# Reading a nanobody interface, swap by swap

The target is an SCP2 domain-containing protein from an unclassified Streptomyces, possibly just one domain of it.

Target sequence: MRLLSEEWLAERLRLGSALPVVPGATAVVQHEVHGDAGPARYFDDIREGRLTDSRLGVHPTPHAVIRYQRSVELAMLCGEIDAVSGVISGRITVEGDLNRLLPLVSVLQTPAAIEVLRQLNAVTSD

The binder is a 124-residue nanobody, with both chains numbered sequentially rather than by an antibody scheme.

Starting design: QVQLVESGGGLVQAGGSLKVSCAASGRTSDILITAWFRQAPGKEREFVSGITDNDYTHYADSVKGRFTISRDNTKNTVSLQMDSLKPEDTAVYYCAALTIFRGSGSVSKTYDYWGQGTQVTVSS

Modelled complex:
Amino acid sequence: MRLLSEEWLAERLRLGSALPVVPGATAVVQHEVHGDAGPARYFDDIREGRLTDSRLGVHPTPHAVIRYQRSVELAMLCGEIDAVSGVISGRITVEGDLNRLLPLVSVLQTPAAIEVLRQLNAVTSD
Amino acid sequence: QVQLVESGGGLVQAGGSLKVSCAASGRTSDILITAWFRQAPGKEREFVSGITDNDYTHYADSVKGRFTISRDNTKNTVSLQMDSLKPEDTAVYYCAALTIFRGSGSVSKTYDYWGQGTQVTVSS
């Protein structure tokens, strides 16, 4: 599956919908991923730690927007960097309601979420 | 509003150690991440290390194993212990803070507040 394709997002959604419930981890997150062909945009609708919707395009009312290079998406998939380390180092910029994002940090650090990335990486082509 | 003041820079021989500190004042409860960046003459500013308000740490590959970031909430201070210093570590070291957004319609950079910097010079 090509990175950031509709097929890729559908598989990502399937894997992320099966994550354990994490109370209060609820946010709409807009992604803006920059590459040679210009920005690719997709959003995540996350409810109680589970991905309930994720599609290409712009959500009308996201709680937060995250921006990063395509190379950062690949680095996160292969485990070179996690999202928190990306924000700390400035490779990921975050705008919007950070209080909505904080509970998502706990989700991203679980073994289940790490396994989702490993499985998605195994089917991802650049 | 947050103010950041670096201290502890200086001249040190290669292989030596130095500790730089960042004191925060103002609305320090709004700080989520404190980080160190550095800039050598003629080079772009680069990330060194950062720490979150719950003590999650991250290091640039070039300093990992040699530098240790820590924070002291009682003093609102974040410190960077730099061991096994090399001449290529010579730079101005900047403290930066990321805070919670409170406004609307404003585009923020990754780090909202910056200190004035402290010079670290490593001689051969």
């Amino acid at each position: 599956m090509r990175l950031l394709s509709e097929e890729w997002l559908a598989e990502r959604l399937r894997l992320g919908s099966a994550l354990p419930v994490v109370p209060g981890a609820t946010a709409v997150v807009q992604h803006e991923v920059h590459g040679d062909a210009g920005p690719a945009r997709y959003f995540d609708d996350i409810r109680e730690g589970r991905l309930t919707d994720s599609r290409l395009g712009v959500h009308p009312t996201p709680h937060a927007v995250i921006r990063y290079q395509r190379s950062v998406e690949l680095a996160m998939l292969c485990g070179e960097i996690d999202a928190v380390s990306g924000v700390i180092s400035g490779r990921i910029t975050v705008e919007g309601d950070l209080n909505r994002l904080l509970p998502l940090v706990s989700v991203l650090q679980t073994p289940a979420a790490i396994e989702v990335l490993r499985q998605l990486n195994a089917v991802t082509s650049d | 509003q947050v103010q950041l003041v670096e201290s502890g820079g200086g001249l040190v021989q290669a292989g030596g150690s130095l500790k730089v500190s960042c004191a925060a004042s103002g609305r320090t409860s709004d700080i989520l991440i404190t980080a160190w960046f550095r800039q050598a003459p003629g080079k772009e500013r680069e990330f060194v290390s950062g720490i979150t308000d719950n003590d999650y740490t991250h290091y640039a590959d070039s300093v990992k194993g040699r530098f240790t970031i820590s924070r002291d909430n009682t003093k609102n201070t974040v410190s960077l212990q730099m061991d096994s210093l090399k001449p290529e570590d010579t730079a101005v070291y900047y403290c930066a803070a990321l805070t919670i957004f409170r406004g609307s319609g404003s585009v923020s950079k990754t780090y909202d507040y910056w200190g004035q910097g402290t010079q670290v010079t490593v001689s051969s």

The target's site comprises a helix bearing Val84, Ser85 and Ile88, a strand from Thr93 to Gly96, and a helical patch with Leu98, Asn99 and Leu102. Every structure and effect on binding here is computed, not measured.

Each variant is built on the best design so far, the incumbent, which stays in place unless a replacement is announced. Residues are the binder's unless labelled as the target's.

## CDR3 and the end of the strand

Q: Is Ser106→Arg predicted to give a stronger binder, a weaker one, or no change?

A: A stronger binder, and the new incumbent. This CDR3 serine had no stable partner, whereas arginine reaches target Gly96. Gly105 and Val107 gain backbone hydrogen bonds to target Leu98 and Gly96, respectively, while a few contacts elsewhere disappear. The longer side chain may help seat the loop.

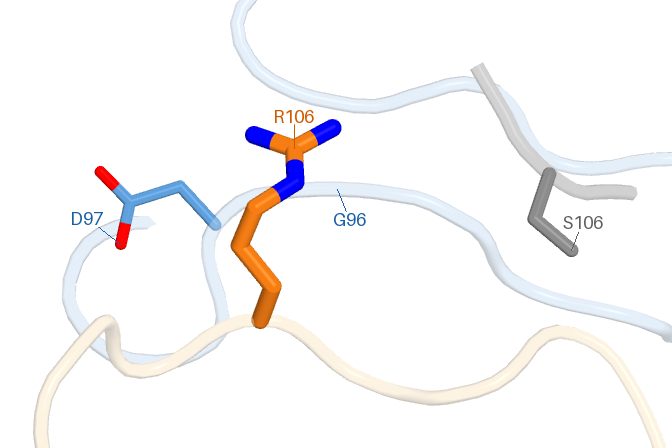
Ser106→Arg near target Gly96 and Asp97, with the old side chain gray, the new one orange and target residues blue. Throughout, dashed lines are the polar contacts of just the one model drawn; the text counts only contacts that most of the models share.

## CDR2 and its surroundings

Q: Would the Thr52→Phe + Gly105→Ala variant outcompete the incumbent?

A: No, it is predicted to lose badly. Thr52 in CDR2 rested against target Ile88, and Gly105 bonded to the backbone of target Leu98. The variant has no reliable modelled placement, so neither swap can be singled out.

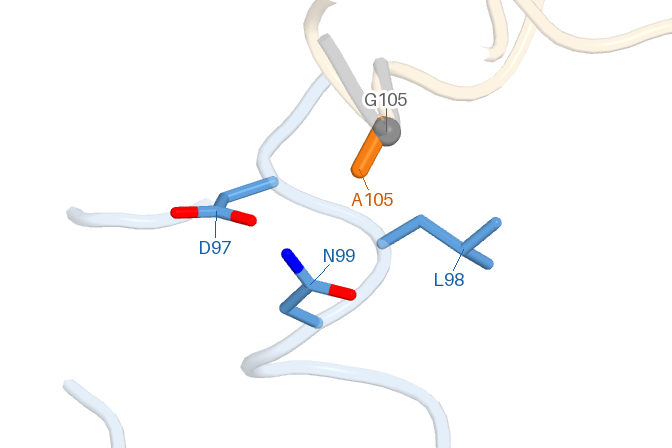
Gly105→Ala with target Asp97, Leu98 and Asn99.

Q: Would Thr52→Phe + Asn54→Gly be expected to raise or lower binding?

A: Raise it, most likely, and both swaps enter the incumbent. Threonine reached only target Ile88, but phenylalanine spans target Val84, Ile88, Leu102 and Val105, a greasy patch suited to an aromatic ring. Position 54 makes no lasting contact either way, though glycine could help CDR2 bend, so the credit stays with the pair.

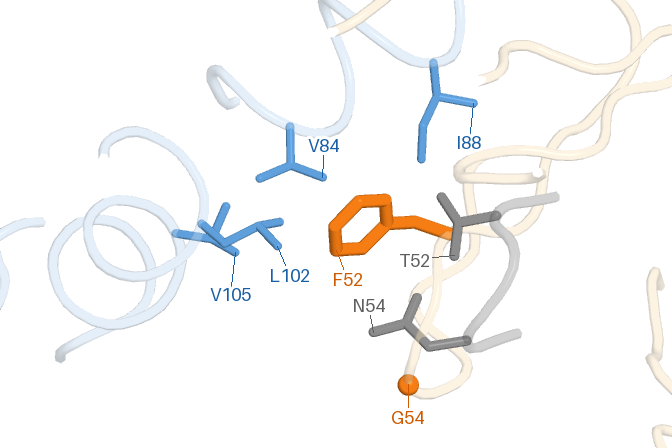
Thr52→Phe + Asn54→Gly with target Val84, Ile88, Leu102 and Val105.

Q: Would you keep the Gly50→Arg variant or drop it?

A: Drop it; predicted binding suffers greatly. Gly50 in CDR2 just grazes target Ile88, and with arginine no dependable arrangement emerges. There is probably no room for a long, charged side chain against this helix.

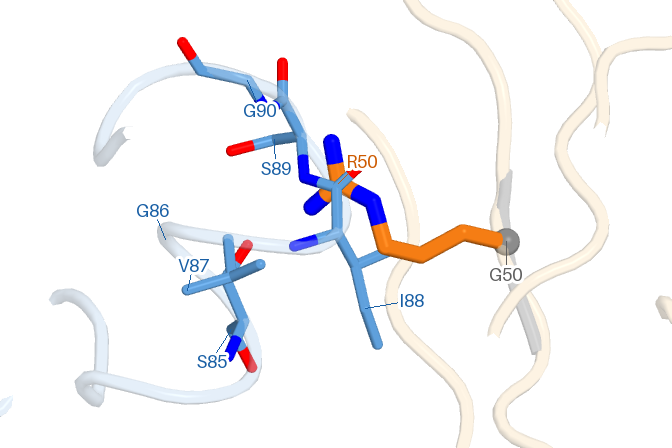
Gly50→Arg laid onto the earlier pose, beside target Ser85 through Gly90.

Q: Does Tyr56→Leu make this a weaker binder?

A: No, predicted binding is about unchanged. The CDR2 tyrosine hydrogen-bonds to target Asp82 and Ser85 and leans on target Val84 and Ile88. Leucine keeps only the Val84 contact. Those hydrogen bonds may be worth little overall, since water can satisfy exposed polar groups too.

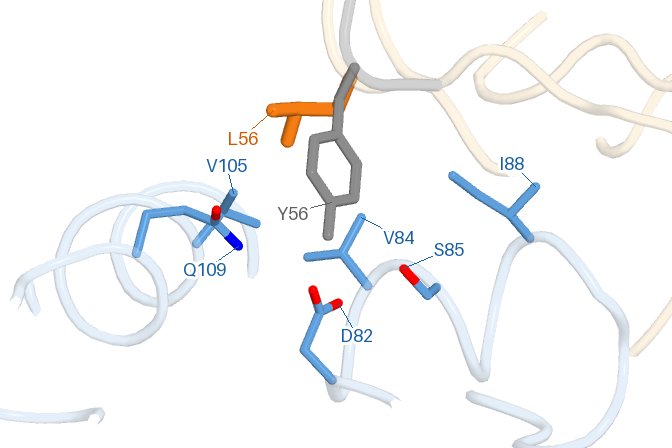
Tyr56→Leu with target Asp82, Val84, Ser85 and Ile88.

## The later part of CDR3

Q: Does Val107→Pro improve binding?

A: Yes, in the prediction, and proline joins the incumbent. Valine touched target Leu98 and bonded to the backbone of target Gly96; proline, lacking an amide hydrogen, lies against target Glu95 instead. Leu32 gains target Leu102, while Ile100 and Gly105 lose their links to target Leu98. The contacts alone don't explain the gain, but proline may stiffen the loop in a useful shape.

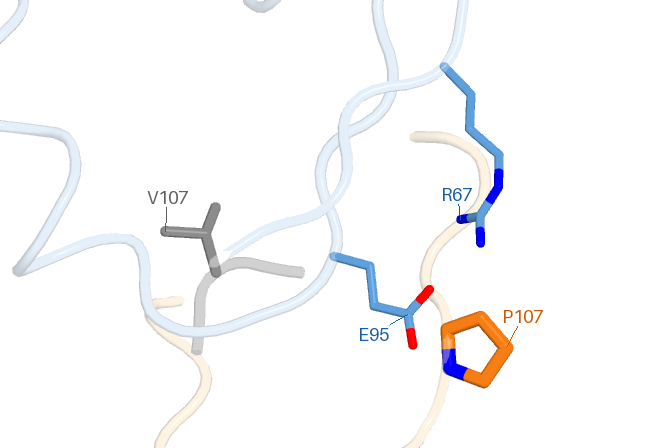
Val107→Pro with target Arg67 and Glu95.

Q: Where does Tyr111→Phe fall: stronger, weaker or unchanged?

A: Much weaker, as modelled. Tyr111 both presses against target Ile88 and hydrogen-bonds to its backbone. Phenylalanine lacks only the hydroxyl, yet the complex no longer settles convincingly, which suggests that this bond is an anchor.

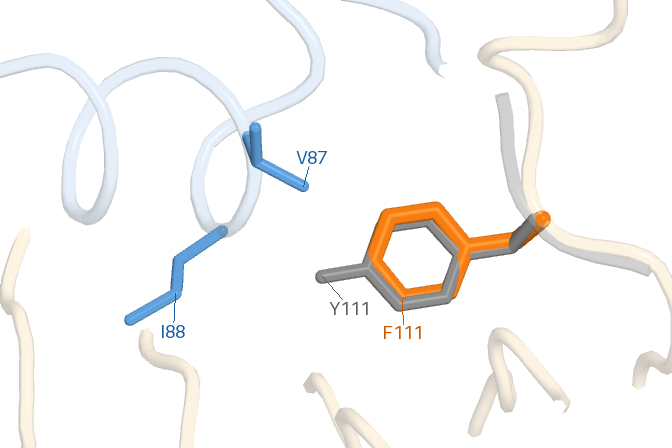
Tyr111→Phe laid onto the earlier pose, with target Val87 and Ile88.

## Across the three loops

Q: Would Phe52→Ile + Ile100→Trp beat the incumbent in competition for the target?

A: No, it is expected to lose by a wide margin. Isoleucine at 52 retains only target Ile88 from the ring's hydrophobic patch, and position 100 in CDR3 moves from target Asn99 to target Leu98. The binder shifts, separating Leu32 from target Leu102 and breaking Tyr56's bond to target Asp82. Lost coverage, added bulk or both could be responsible.

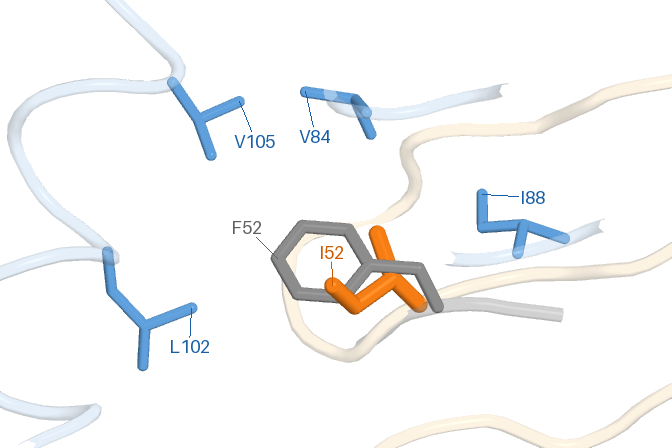
Phe52→Ile with target Val84, Ile88, Leu102 and Val105.

Q: Should Gly105→Ala raise or lower binding?

A: Neither; it would likely leave binding about the same. Glycine now only brushes target Glu95, and alanine has no regular partner, though Ser108 picks up target Arg67 and Glu95. The incumbent has changed since this swap was tried with Thr52→Phe, so that earlier result remains unexplained.

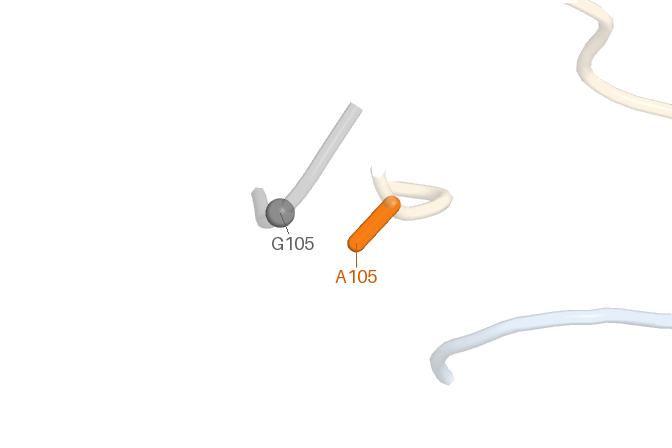
Gly105→Ala, with no target residue close enough to be drawn.

Q: Is Ile33→Leu + Gly105→Val one to keep or to drop?

A: Drop it; predicted binding falls sharply. Position 33 in CDR1 still meets target Ile88, and valine makes fuller contact with target Glu95 than glycine did, but Phe52 loses target Val84. Leucine's different branching might disturb the fit around the helix, or valine might strain CDR3.

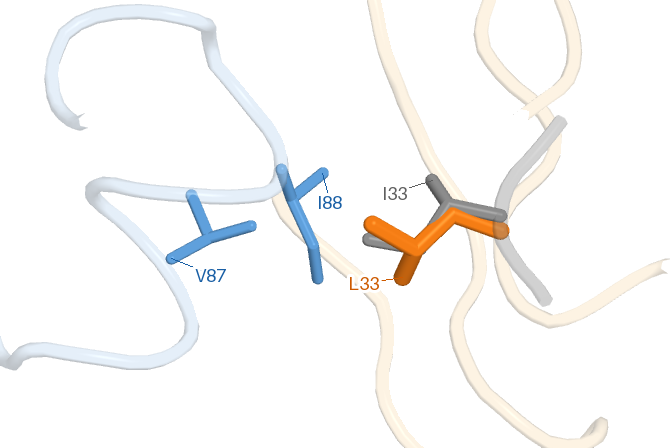
Ile33→Leu with target Val87 and Ile88.

Q: Does Phe101→Tyr weaken binding?

A: No, computed binding hardly moves. This CDR3 phenylalanine skims target Gly96, Asp97 and Leu98, and tyrosine holds no consistent contact. The ring seems too peripheral for an added hydroxyl to matter.

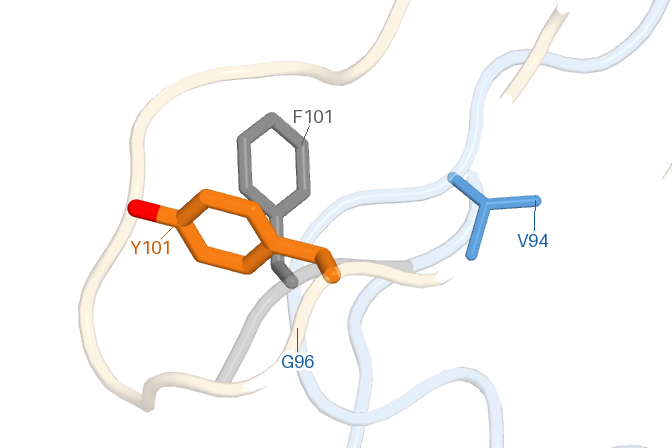
Phe101→Tyr with target Val94 and Gly96.

Q: Does Phe52→Thr + Pro107→Val improve binding?

A: No, restoring these starting residues makes predicted binding worse. Threonine covers only target Ile88, while valine leaves target Glu95 for Val94, Leu98 and a backbone bond to Gly96. The binder repositions: His58 bonds to target Ser85 and Arg106 meets target Gly96, but Leu32 loses target Leu102. The new bonds apparently cannot make up for losing the ring and the proline together.

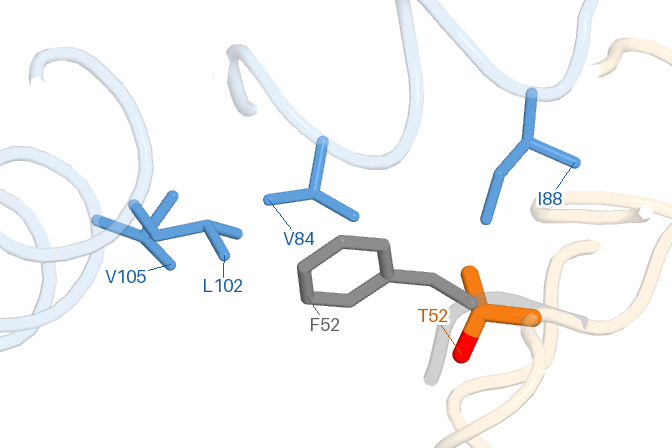
Phe52→Thr with target Val84, Ile88, Leu102 and Val105.

## CDR3 along the strand and helices

Q: Which bin takes Leu98→Ile + Gly103→Asp: stronger, weaker or no change?

A: Stronger, by prediction, and the incumbent takes both swaps. The binder's Leu98 sat against the target's Leu98; isoleucine only grazes that residue and target Val87. Position 103 stays clear of the target. The gains lie elsewhere: Ile100 meets target Leu98, Pro107 meets target Gly96, and Ser108 forms a backbone bond with that glycine. Either swap may act by reshaping CDR3.

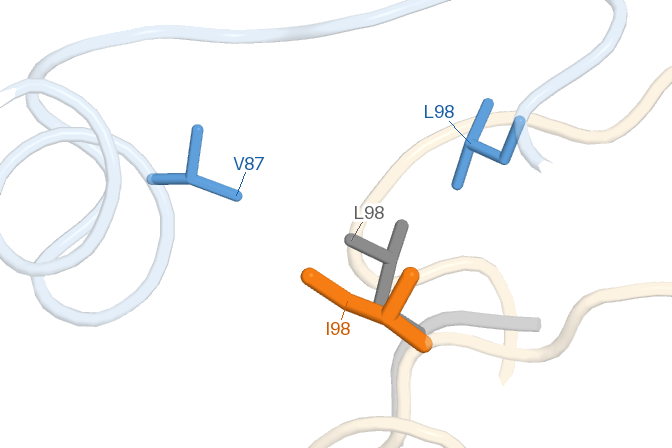
Binder Leu98→Ile with target Val87 and Leu98.

Q: Would Arg106→Lys + Thr110→Tyr outcompete the incumbent?

A: No, plausibly it would lose, as predicted binding is lower. Lysine gives up arginine's faint touch on target Gly96. Thr110 nestled against target Val94, bonding to its backbone through both main chain and side chain; tyrosine lies against target Gly90 and Thr93 instead. Phe52 gains target Val105, but Ile100, Lys109 and Tyr111 each lose a contact. Unfastening the strand is a plausible cause, though the swaps are not separated.

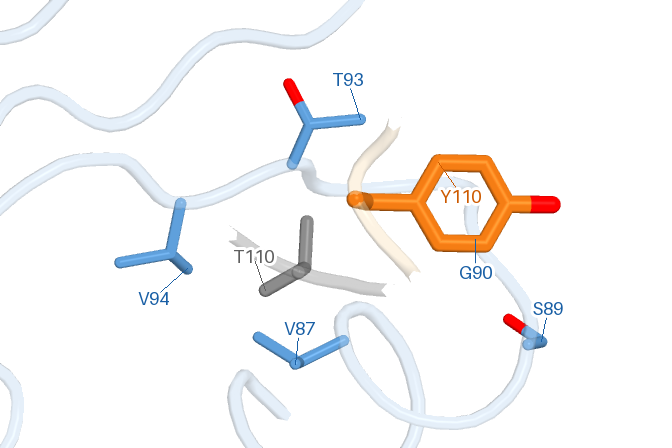
Thr110→Tyr with target Val87, Ser89, Gly90, Thr93 and Val94.

Q: Is Tyr111→Gly expected to raise binding or lower it?

A: Lower it, most likely by a lot. Glycine removes both the ring lying against target Ile88 and the hydrogen bond to its backbone, and no trustworthy binding mode remains. This fits the anchoring role inferred from phenylalanine.

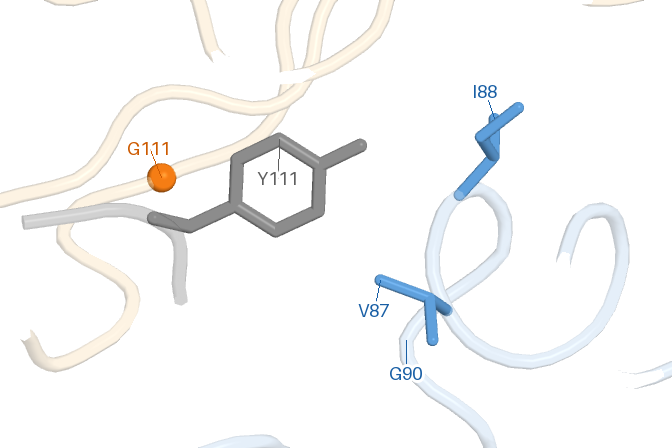
Tyr111→Gly with target Val87, Ile88 and Gly90.

## The helical face and its rim

Q: Would you keep or drop His58→Leu + Tyr111→Asn?

A: Drop it; expected binding is far poorer. His58 in CDR2 lay across target Ser85 and Ile88, next to the contact made by Tyr111, and the variant finds no credible position. Asparagine can hydrogen-bond but is probably too short to replace tyrosine. Since the other swaps at 111 did similar damage alone, this says little about Leu58.

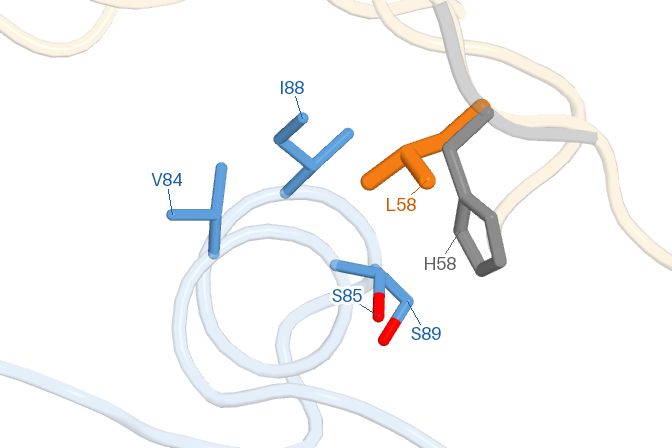
His58→Leu laid onto the earlier pose, with target Val84, Ser85, Ile88 and Ser89.

Q: Does Arg102→Leu + Gly105→Ser make a weaker binder?

A: Yes, weaker in the prediction. In CDR3, arginine lightly met target Asn99 and Leu102, and leucine keeps only a trace of the former. Serine loses glycine's glancing contacts with target Asp97 and Asn99. Further along, Thr110 loses a hydrogen bond to target Val94, hinting that changes at the rim can travel through the loop.

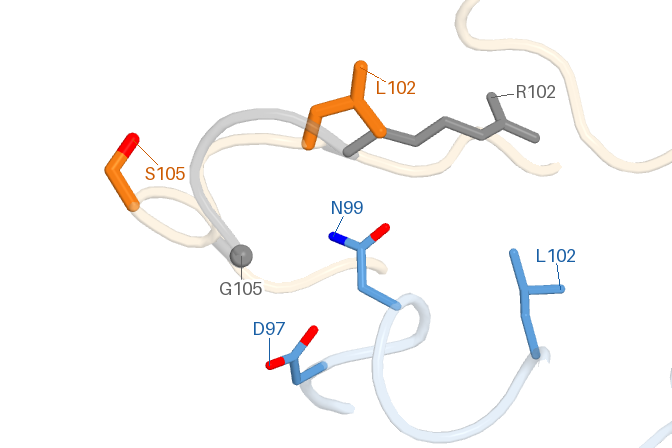
Arg102→Leu + Gly105→Ser with target Asp97, Asn99 and Leu102.

Q: Does Phe52→Trp improve binding?

A: No, it makes predicted binding much worse. Phenylalanine here contacts target Val84 and Leu102, and tryptophan adds target Val87, Ile88 and Val105. However, Ile100 leaves target Leu98, and Ser108 and Thr110 lose their backbone bonds to the strand. The larger ring may fill its own patch at the cost of levering CDR3 away.

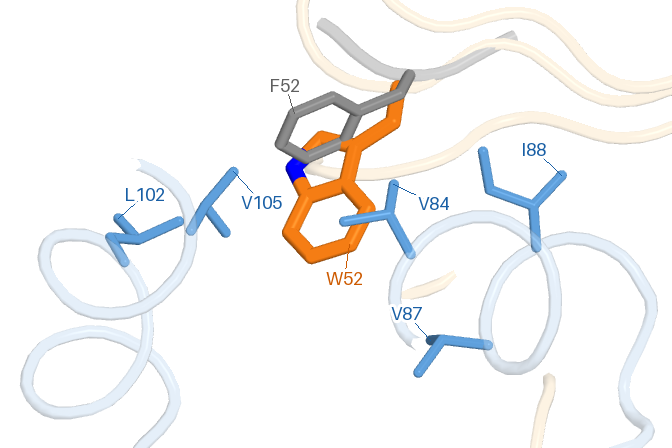
Phe52→Trp with target Val84, Val87, Ile88, Leu102 and Val105.

## What this target wants

The best design carries Thr52→Phe + Asn54→Gly + Leu98→Ile + Gly103→Asp + Ser106→Arg + Val107→Pro. It is predicted to bind far better than the start, with a confidently modelled interface.

Final design: QVQLVESGGGLVQAGGSLKVSCAASGRTSDILITAWFRQAPGKEREFVSGIFDGDYTHYADSVKGRFTISRDNTKNTVSLQMDSLKPEDTAVYYCAAITIFRDSGRPSKTYDYWGQGTQVTVSS

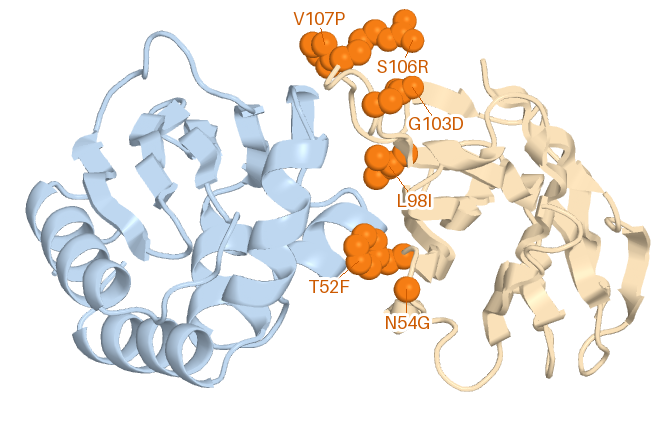
The whole final complex, with the target pale blue, the binder pale orange and side chains that differ from the start as orange spheres.

The predictions favor a close-fitting collar around target Ile88, made of Ile33, framework Phe47, Tyr56, His58 and Tyr111. Position 111 appears to need tyrosine's reach and hydroxyl, whereas 56 tolerates leucine. On the neighboring hydrophobic patch, they favor phenylalanine at 52 against target Val84 and Leu102, with aliphatic Leu32 and Ile100 also covering that leucine.

They also favor a CDR3 shaped to follow the strand, with proline at 107, Ser108's backbone bonded to target Gly96, and a small hydroxyl-bearing residue, Thr110, fastened to target Val94. Arginine at 106 helped when introduced, while Gly54, Ile98 and Asp103 are supported only as members of pairs.

The predictions argue against arginine at 50, tryptophan at 52 and replacing Tyr111. Smaller residues at 52 and a bulky one at 110 are also suspect, though those came in paired swaps. Above all, avoid adding contact at one position if it costs CDR3 its hold on the strand.